Our target is N-acetylglutamate synthase from Flavobacteriaceae, or possibly one domain of it. The site is a patch of beta strands and adjoining loops, where hydrophobic side chains lie beside exposed backbone.

Here is the target sequence: MSKNSEVSSSAVFGYKQEGSIITCAYRDSSIISGHLIGLVENDGSINMRYHQINANGELMTGICNSTPEIMLNGKIRLHEKWQWTSGNLSKGTSVLEEI

And here is our starting binder, a nanobody: QVQLVESGGGLVQAGDSLRLSCAASGRISDIFAVAWFRQAPGKEREFVAAIWWGSDLTYYADSVRGRFTISKDNAKNTVNLRMNSLKSEDTAIYYCAARKFLLSGALNDERGYDYWGQGTQVTVSS

Backbone model:
């Protein structure tokens, strides 16, 4: 289920970081083209904005905030809270692992 | 660039405590997290502890949890490792390391660390 989900994978591919800036371009069966940009805070939280064209050809925008968790094996898990700023304004959560 | 200089190593008896210090200089804004690694003779370098520069989040190897404490002083650009209840197996060269990015892999993976100190020797005799 990728509706309103961020780009996620067990390998965290697609995210690029330069300094405190994160970018990602993504697509899937429900998203023709999507992009996000974000800022990594000193505590590891990330404040992101995203926009995408969905399968119905609609331009959607949203915000996402993530917070890190350090797993027992040293890997970092991101807990994401997202909200659409267009369309039905729905919100949700997701988890991005193995970064 | 960031330079890291360790200090505080030495020879101690089993059961003793020792405090290591890591002084950072240069481009401090490049530091996201600082860690201690150690390497005993004939062994691979292994993770000891890490601390995030912008928060109090810490992470410890199982072998030192409860005995070692990592802390920082951002005003002095230092990270400290207080080592209590030292054992002979803690004998090693201790390295301070810093990483630039959140997205550099696991905190205990040395490949994610961009800057390294020269190391300080800790020897624990029985």
């Amino acid at each position: 289920m990728s509706k309103n989900s961020e780009v996620s994978s067990s390998a965290v591919f697609g995210y690029k970081q330069e300094g405190s800036i994160i970018t990602c371009a993504y697509r899937d069966s429900s998203i023709i083209s999507g992009h996000l940009i974000g800022l990594v805070e000193n505590d590891g939280s990330i404040n992101m904005r995203y926009h995408q064209i969905n399968a119905n050809g609609e331009l959607m925008t949203g915000i996402c905030n993530s917070t890190p968790e350090i797993m027992l094996n040293g890997k970092i898990r991101l807990h994401e809270k997202w909200q659409w700023t267009s369309g039905n304004l729905s919100k949700g959560t997701s988890v991005l692992e193995e970064i | 660039q960031v330079q890291l200089v360790e200090s505080g190593g030495g020879l101690v008896q089993a059961g003793d405590s020792l405090r290591l210090s890591c002084a950072a200089s240069g481009r401090i804004s490049d530091i996201f997290a600082v860690a201690w690694f150690r390497q005993a003779p004939g062994k691979e370098r292994e993770f000891v502890a890490a601390i995030w520069w912008g928060s109090d989040l810490t992470y410890y190897a199982d072998s030192v949890r409860g005995r070692f404490t990592i802390s920082k002083d951002n005003a002095k650009n230092t990270v400290n490792l207080r080592m209590n209840s030292l054992k002979s197996e803690d004998t090693a060269i201790y390295y301070c390391a810093a990483r630039k990015f959140l997205l550099s892999g696991a905190l205990n993976d040395e490949r994610g660390y961009d800057y390294w100190g020269q190391g300080t020797q800790v020897t624990v005799s029985s």

All structures and outcomes here are computed rather than measured, so real binding may differ. Numbering runs sequentially along each chain, not by an antibody scheme.

At the start, the binder's CDR2 loop lies across target D43 and I70, while CDR3 reaches from target Y15 to the loop around G74. Each step changes the incumbent, the best design so far, and is judged against it.

We begin with Y59Q/L102S, which is predicted to be very damaging. In the incumbent, CDR2's Y59 rests on target I70 and hydrogen-bonds to the backbone of L72 and G74, while CDR3's L102 sits among target V40, G44, I46 and I76. The variant cannot be placed reliably, perhaps because both substitutions remove hydrophobic surface.

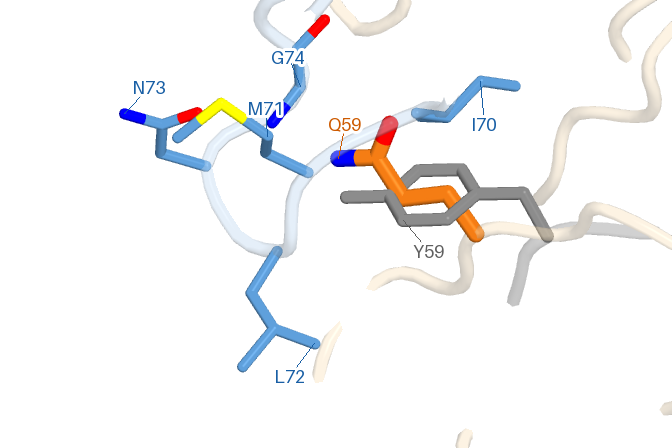
Binder Y59Q beside target I70, L72 and G74, with the old side chain gray, the new one orange and target residues blue. Only one of the repeated predictions is pictured each time, with dashes for its possible hydrogen bonds; the text goes by what most predictions agree on, which may be fewer bonds.

With G54A/L102G, predicted binding is much weaker. CDR2's G54 only grazes target N42 and D43, whereas glycine at binder 102 deletes a well-packed side chain. That loss is a plausible cause, though no dependable pose confirms it.

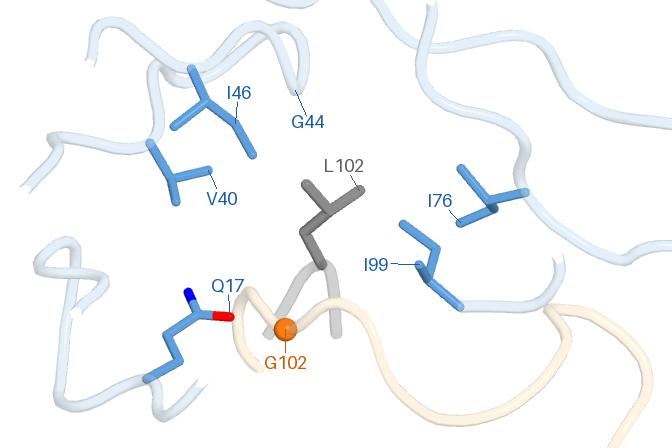
Binder L102G, laid onto the earlier design's pose, with target V40, I46 and I76.

Next, W52Y/L107V is predicted to bind worse. CDR2's W52 spans target D43, G44, P68 and I70, and CDR3's L107 also leans on target I70. Both replacements are smaller and may cover this surface less well, but their placement is uncertain.

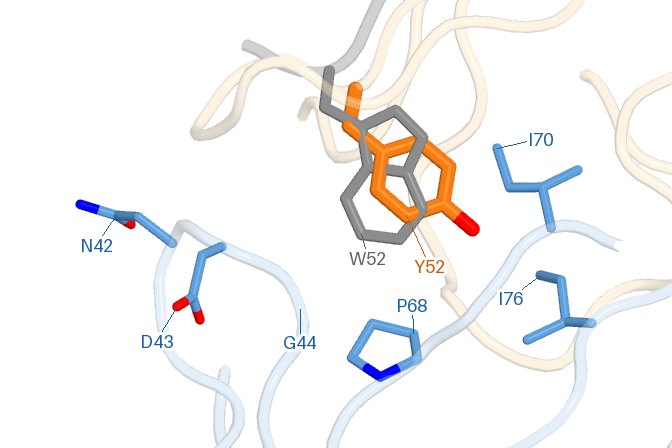
Binder W52Y near target D43, G44, P68 and I70.

L102F/A106N is far less likely to bind, by the model. A ring may be too bulky for the space binder L102 occupies, and asparagine may crowd target G74 and K75, where CDR3's A106 rests. Without a trustworthy pose, both remain inferences.

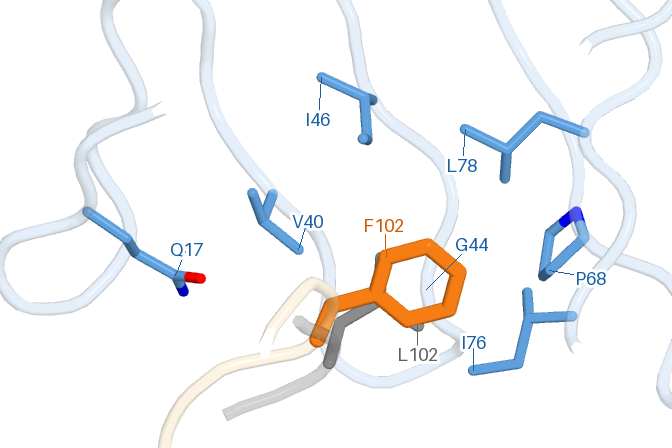
Binder L102F among target V40, G44, I46 and I76.

W52F/L103F is predicted to be advantageous and becomes the incumbent. Binder L103 touches target Y15, I22 and I99. Phenylalanine keeps Y15 and I22, trades I99 for F13, I46 and L78, and preserves the backbone hydrogen bond to target Q17. Meanwhile binder F52 retains only target I70, and binder L102 loses target I46. Fuller hydrophobic packing at 103 may outweigh those losses, although the pair is tested only together.

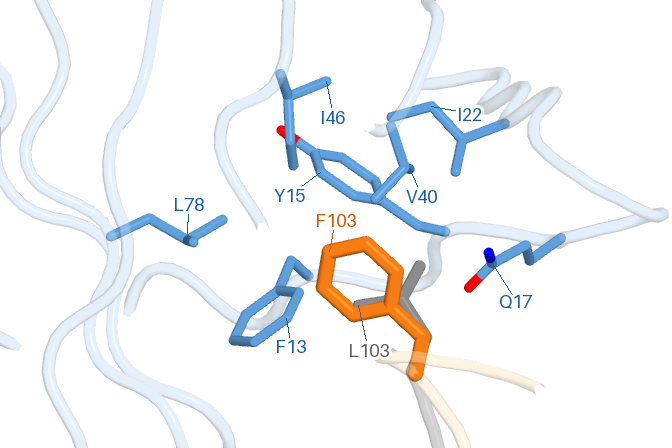
Binder L103F with target F13, Y15, I22, I46 and L78.

On that background, F32L/F52D is predicted to bind far worse, and the model settles on no clear arrangement. In the incumbent, CDR1's F32 lies on target G44 and binder F52 on target I70. Both rings go, and aspartate would bring a negative charge near target D43, probably a poor match.

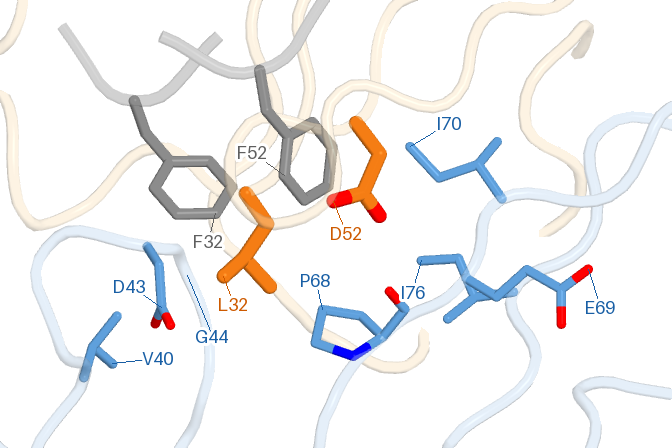
Binder F32L/F52D near target D43, G44 and I70.

F32Q/L107F is predicted to bind better, and we carry it forward. Binder Q32 exchanges packing on target G44 for hydrogen bonds to the backbone of E41 and N42, a natural job for an amide. Binder F107 keeps target I70 and the backbone bond with G74, and also reaches I76. Elsewhere, binder F52 picks up target D43 and G44, and binder G54 bonds backbone to backbone with target N42. Either substitution, or both, could be responsible.

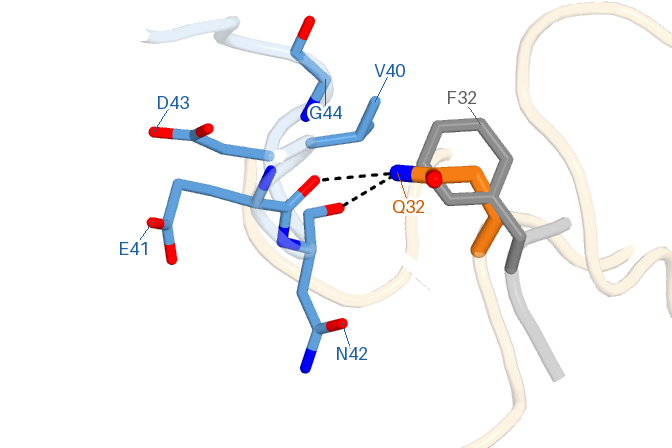
Binder F32Q beside target E41, N42 and G44.

For S55R/S104R, predicted binding is weaker. CDR2's S55 simply rests against target D43; arginine adds a salt bridge to it, plus hydrogen bonds to its backbone and to target S45. In CDR3, position 104 goes from no steady contact to brushing target E98, while binder F103 loses a contact it has in the incumbent, with target I76. New polar bonds evidently need not improve a design, perhaps because charged groups must shed water to form them.

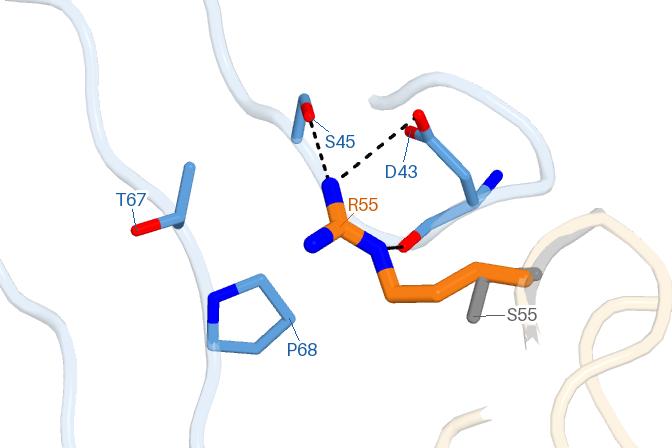
Binder S55R with target D43 and S45.

L57W/F103H is predicted to be severely damaging. CDR2's L57 lies on target P68 and I70, and binder F103 nestles among target Y15, I22, I46, I76 and L78. No reliable pose emerges. Histidine may be too polar for that hollow, or tryptophan too large for its place.

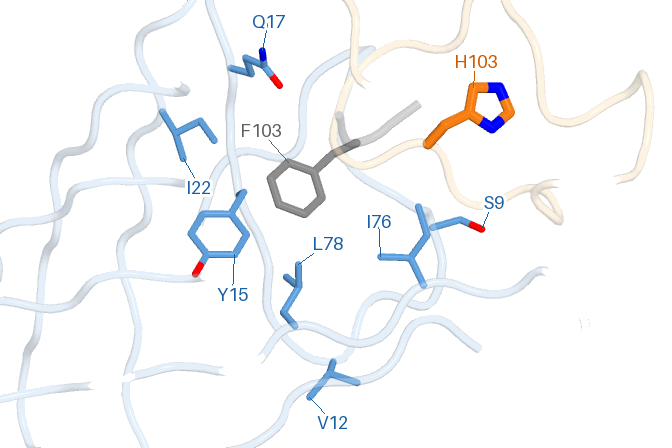
Binder F103H among target Y15, I22, I76 and L78.

By the model, F52Y/N108D is much less likely to bind. Tyrosine adds a hydroxyl to a ring fitted against target D43, G44, P68 and I70. Aspartate removes the amide donor of CDR3's N108, which bonds to the backbone of target N73. Either could matter, but the variant's position is unresolved.

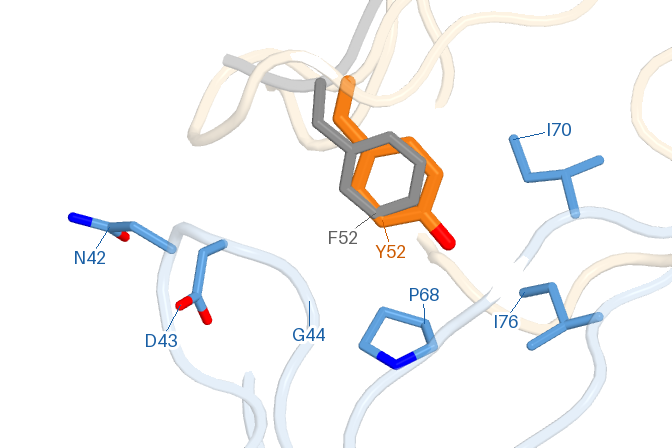
Binder F52Y near target D43, G44, P68 and I70.

F103E/S104A is predicted to bind much worse, with no convincing complex. Binder S104 has no steady partner, so suspicion falls on the carboxylate replacing F103 among the target's hydrophobic side chains.

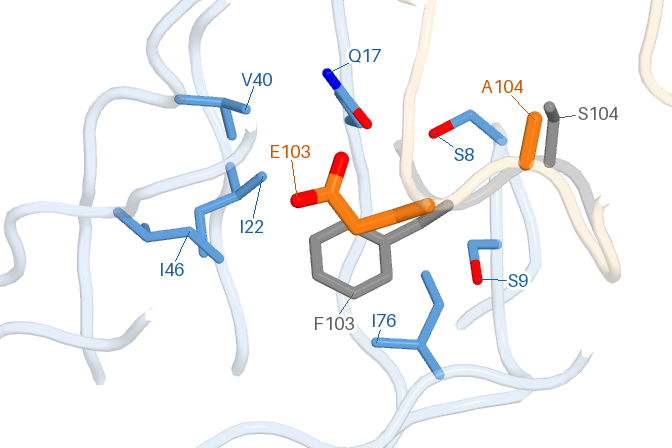
Binder F103E/S104A, laid onto the earlier design's pose, with target Q17, I22, I46 and I76.

With S55G/F101L, predicted binding is stronger, giving us a new incumbent. CDR3's L101 meets target Q17 and G19 just as phenylalanine does, and binder G55 only skims target D43, which serine packs against. These contacts do not explain the gain.

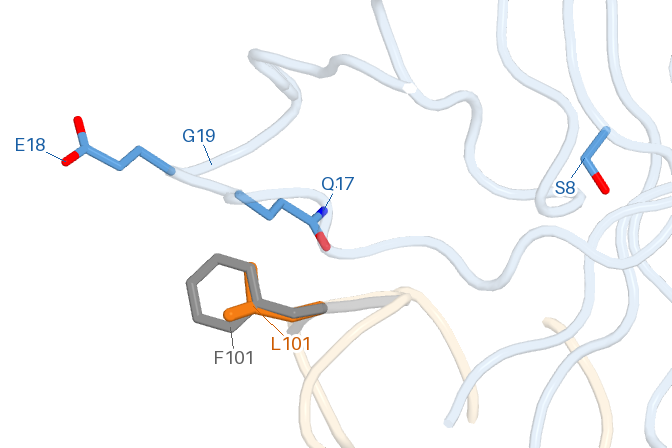
Binder F101L beside target Q17, E18 and G19.

F52L/L102I is predicted to be highly damaging. Binder L52 gives up target P68 and I70 and scarcely reaches D43 and G44. Binder I102 keeps target I76 and a backbone bond to Q17, but loses V40, G44 and I46. Binder Q32 also loses its hydrogen bonds, although binder G105 gains one to target E98. Both replacements are hydrophobic, so shape appears to matter too.

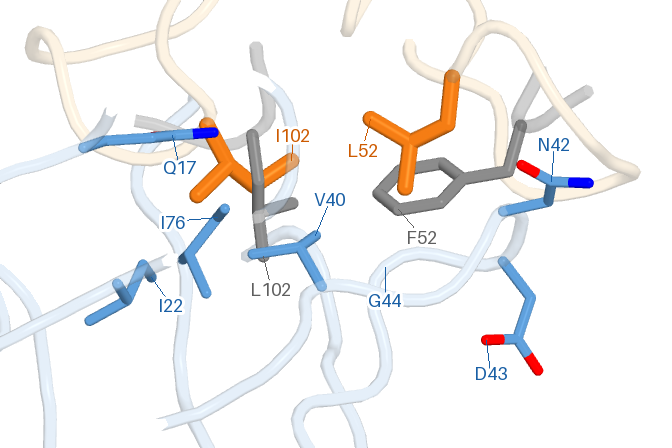
Binder F52L/L102I with target Q17, V40, D43, G44 and I76.

F103L/G112N makes predicted binding far weaker. Back to leucine, binder 103 gains target L78 but loses F13, I76 and the backbone bond to Q17. Binder Q32 again loses its bonds, and binder L101 leaves target G19. CDR3's position 112 has no steady contact either way, which points toward the missing ring, though replacing glycine could also reshape the loop.

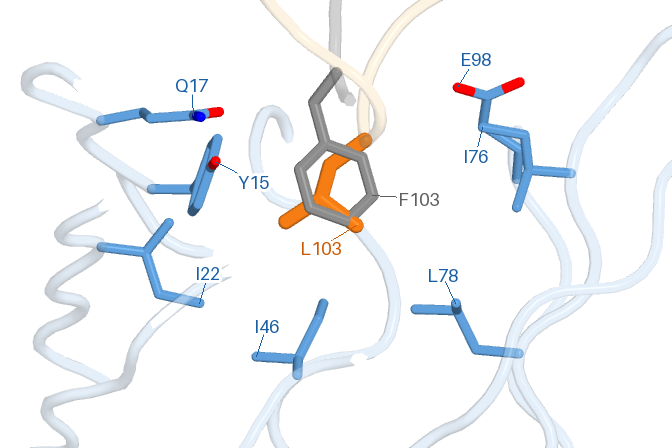
Binder F103L among target Y15, Q17, I22, I46 and L78.

G55I/N108V is far less likely to bind, according to the model, which finds no firm placement. Valine cannot make a side-chain hydrogen bond to target N73, and isoleucine adds bulk where glycine just skirts target D43.

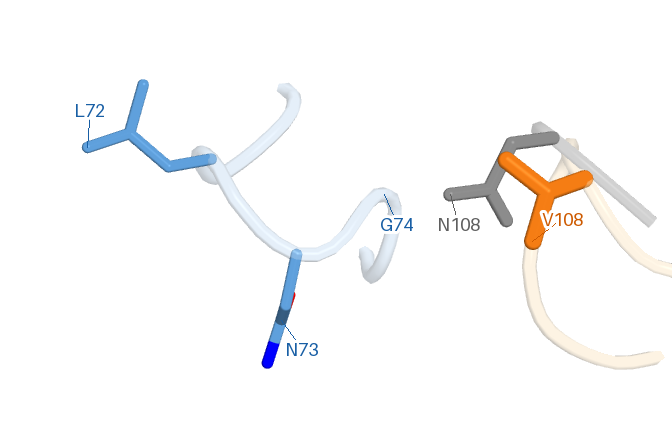
Binder N108V beside target L72, N73 and G74.

F52Y/F107L is predicted to bind far worse. Binder Y52 keeps only target G44, and binder L107 holds target I70 and the G74 bond but lets go of I76. Binder L102 also loses target G44 and I76, suggesting that the disturbance spreads through the hydrophobic centre.

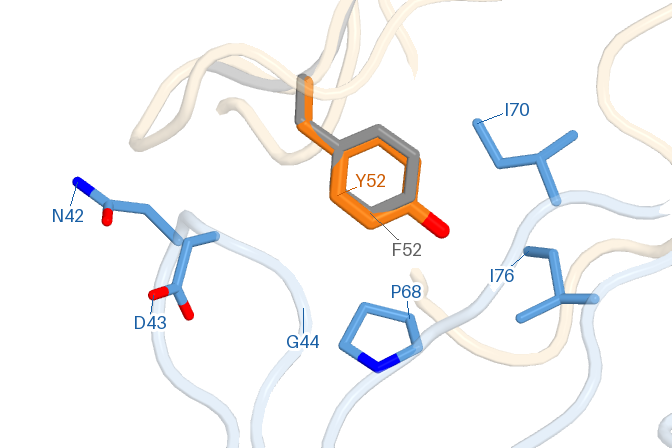
Binder F52Y, with the old binder laid onto the new pose, near target D43, G44, P68 and I70.

G54S/L101A is predicted to be damaging, so the incumbent stays. Binder S54 packs against target N42 and D43 but lacks glycine's backbone bond to N42. Binder A101 loses target G19 and hardly reaches Q17. Either loss could account for the result.

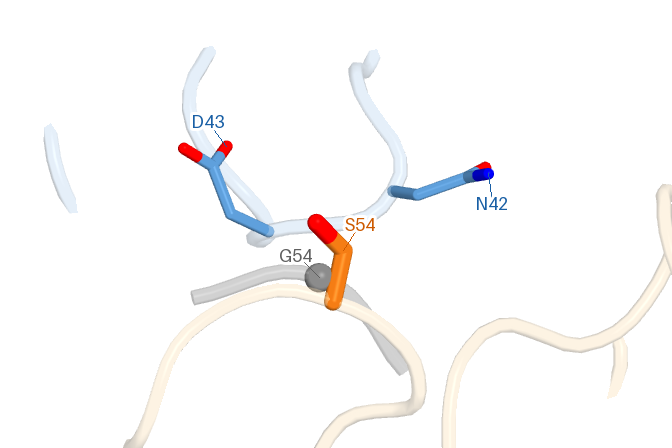
Binder G54S beside target N42 and D43.

The best design overall therefore carries F32Q/W52F/S55G/F101L/L103F/L107F. It is predicted to bind far better than the start, with a confidently modelled interface.

Here is its sequence: QVQLVESGGGLVQAGDSLRLSCAASGRISDIQAVAWFRQAPGKEREFVAAIFWGGDLTYYADSVRGRFTISKDNAKNTVNLRMNSLKSEDTAIYYCAARKLLFSGAFNDERGYDYWGQGTQVTVSS

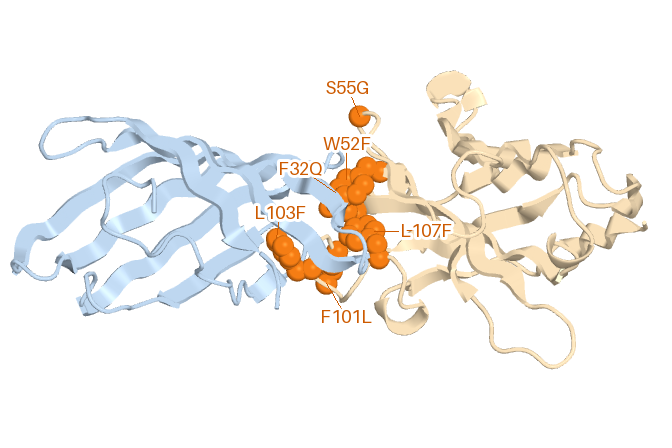
The whole final complex, with the target pale blue, the binder pale orange and side chains that differ from the start as orange spheres.

So what does this target want? Every step pairs its substitutions, so preferences at single positions are inferred. The predictions favor a hydrophobic CDR3: leucine at 102 against target V40, I46 and I76, phenylalanine at 103 beside target Y15 and I22, phenylalanine at 107 over target I70 and I76, and leucine at 101 on target Q17 and G19. In CDR2 they favor phenylalanine at 52, with L57 and Y59 helping to cover target I70, and glycines at 54 and 55. Around this core, binder Q32, Y59 and N108 supply neutral hydrogen bonds to the target's backbone.

The predictions argue against shrinking, enlarging or rebranching binder L102, against polar or smaller residues at 103, against tyrosine, aspartate or leucine at 52, against bulk at 55, and against losing the amide at 108. Overall, they favor closely fitted hydrophobic side chains, with uncharged hydrogen bonds at the rim.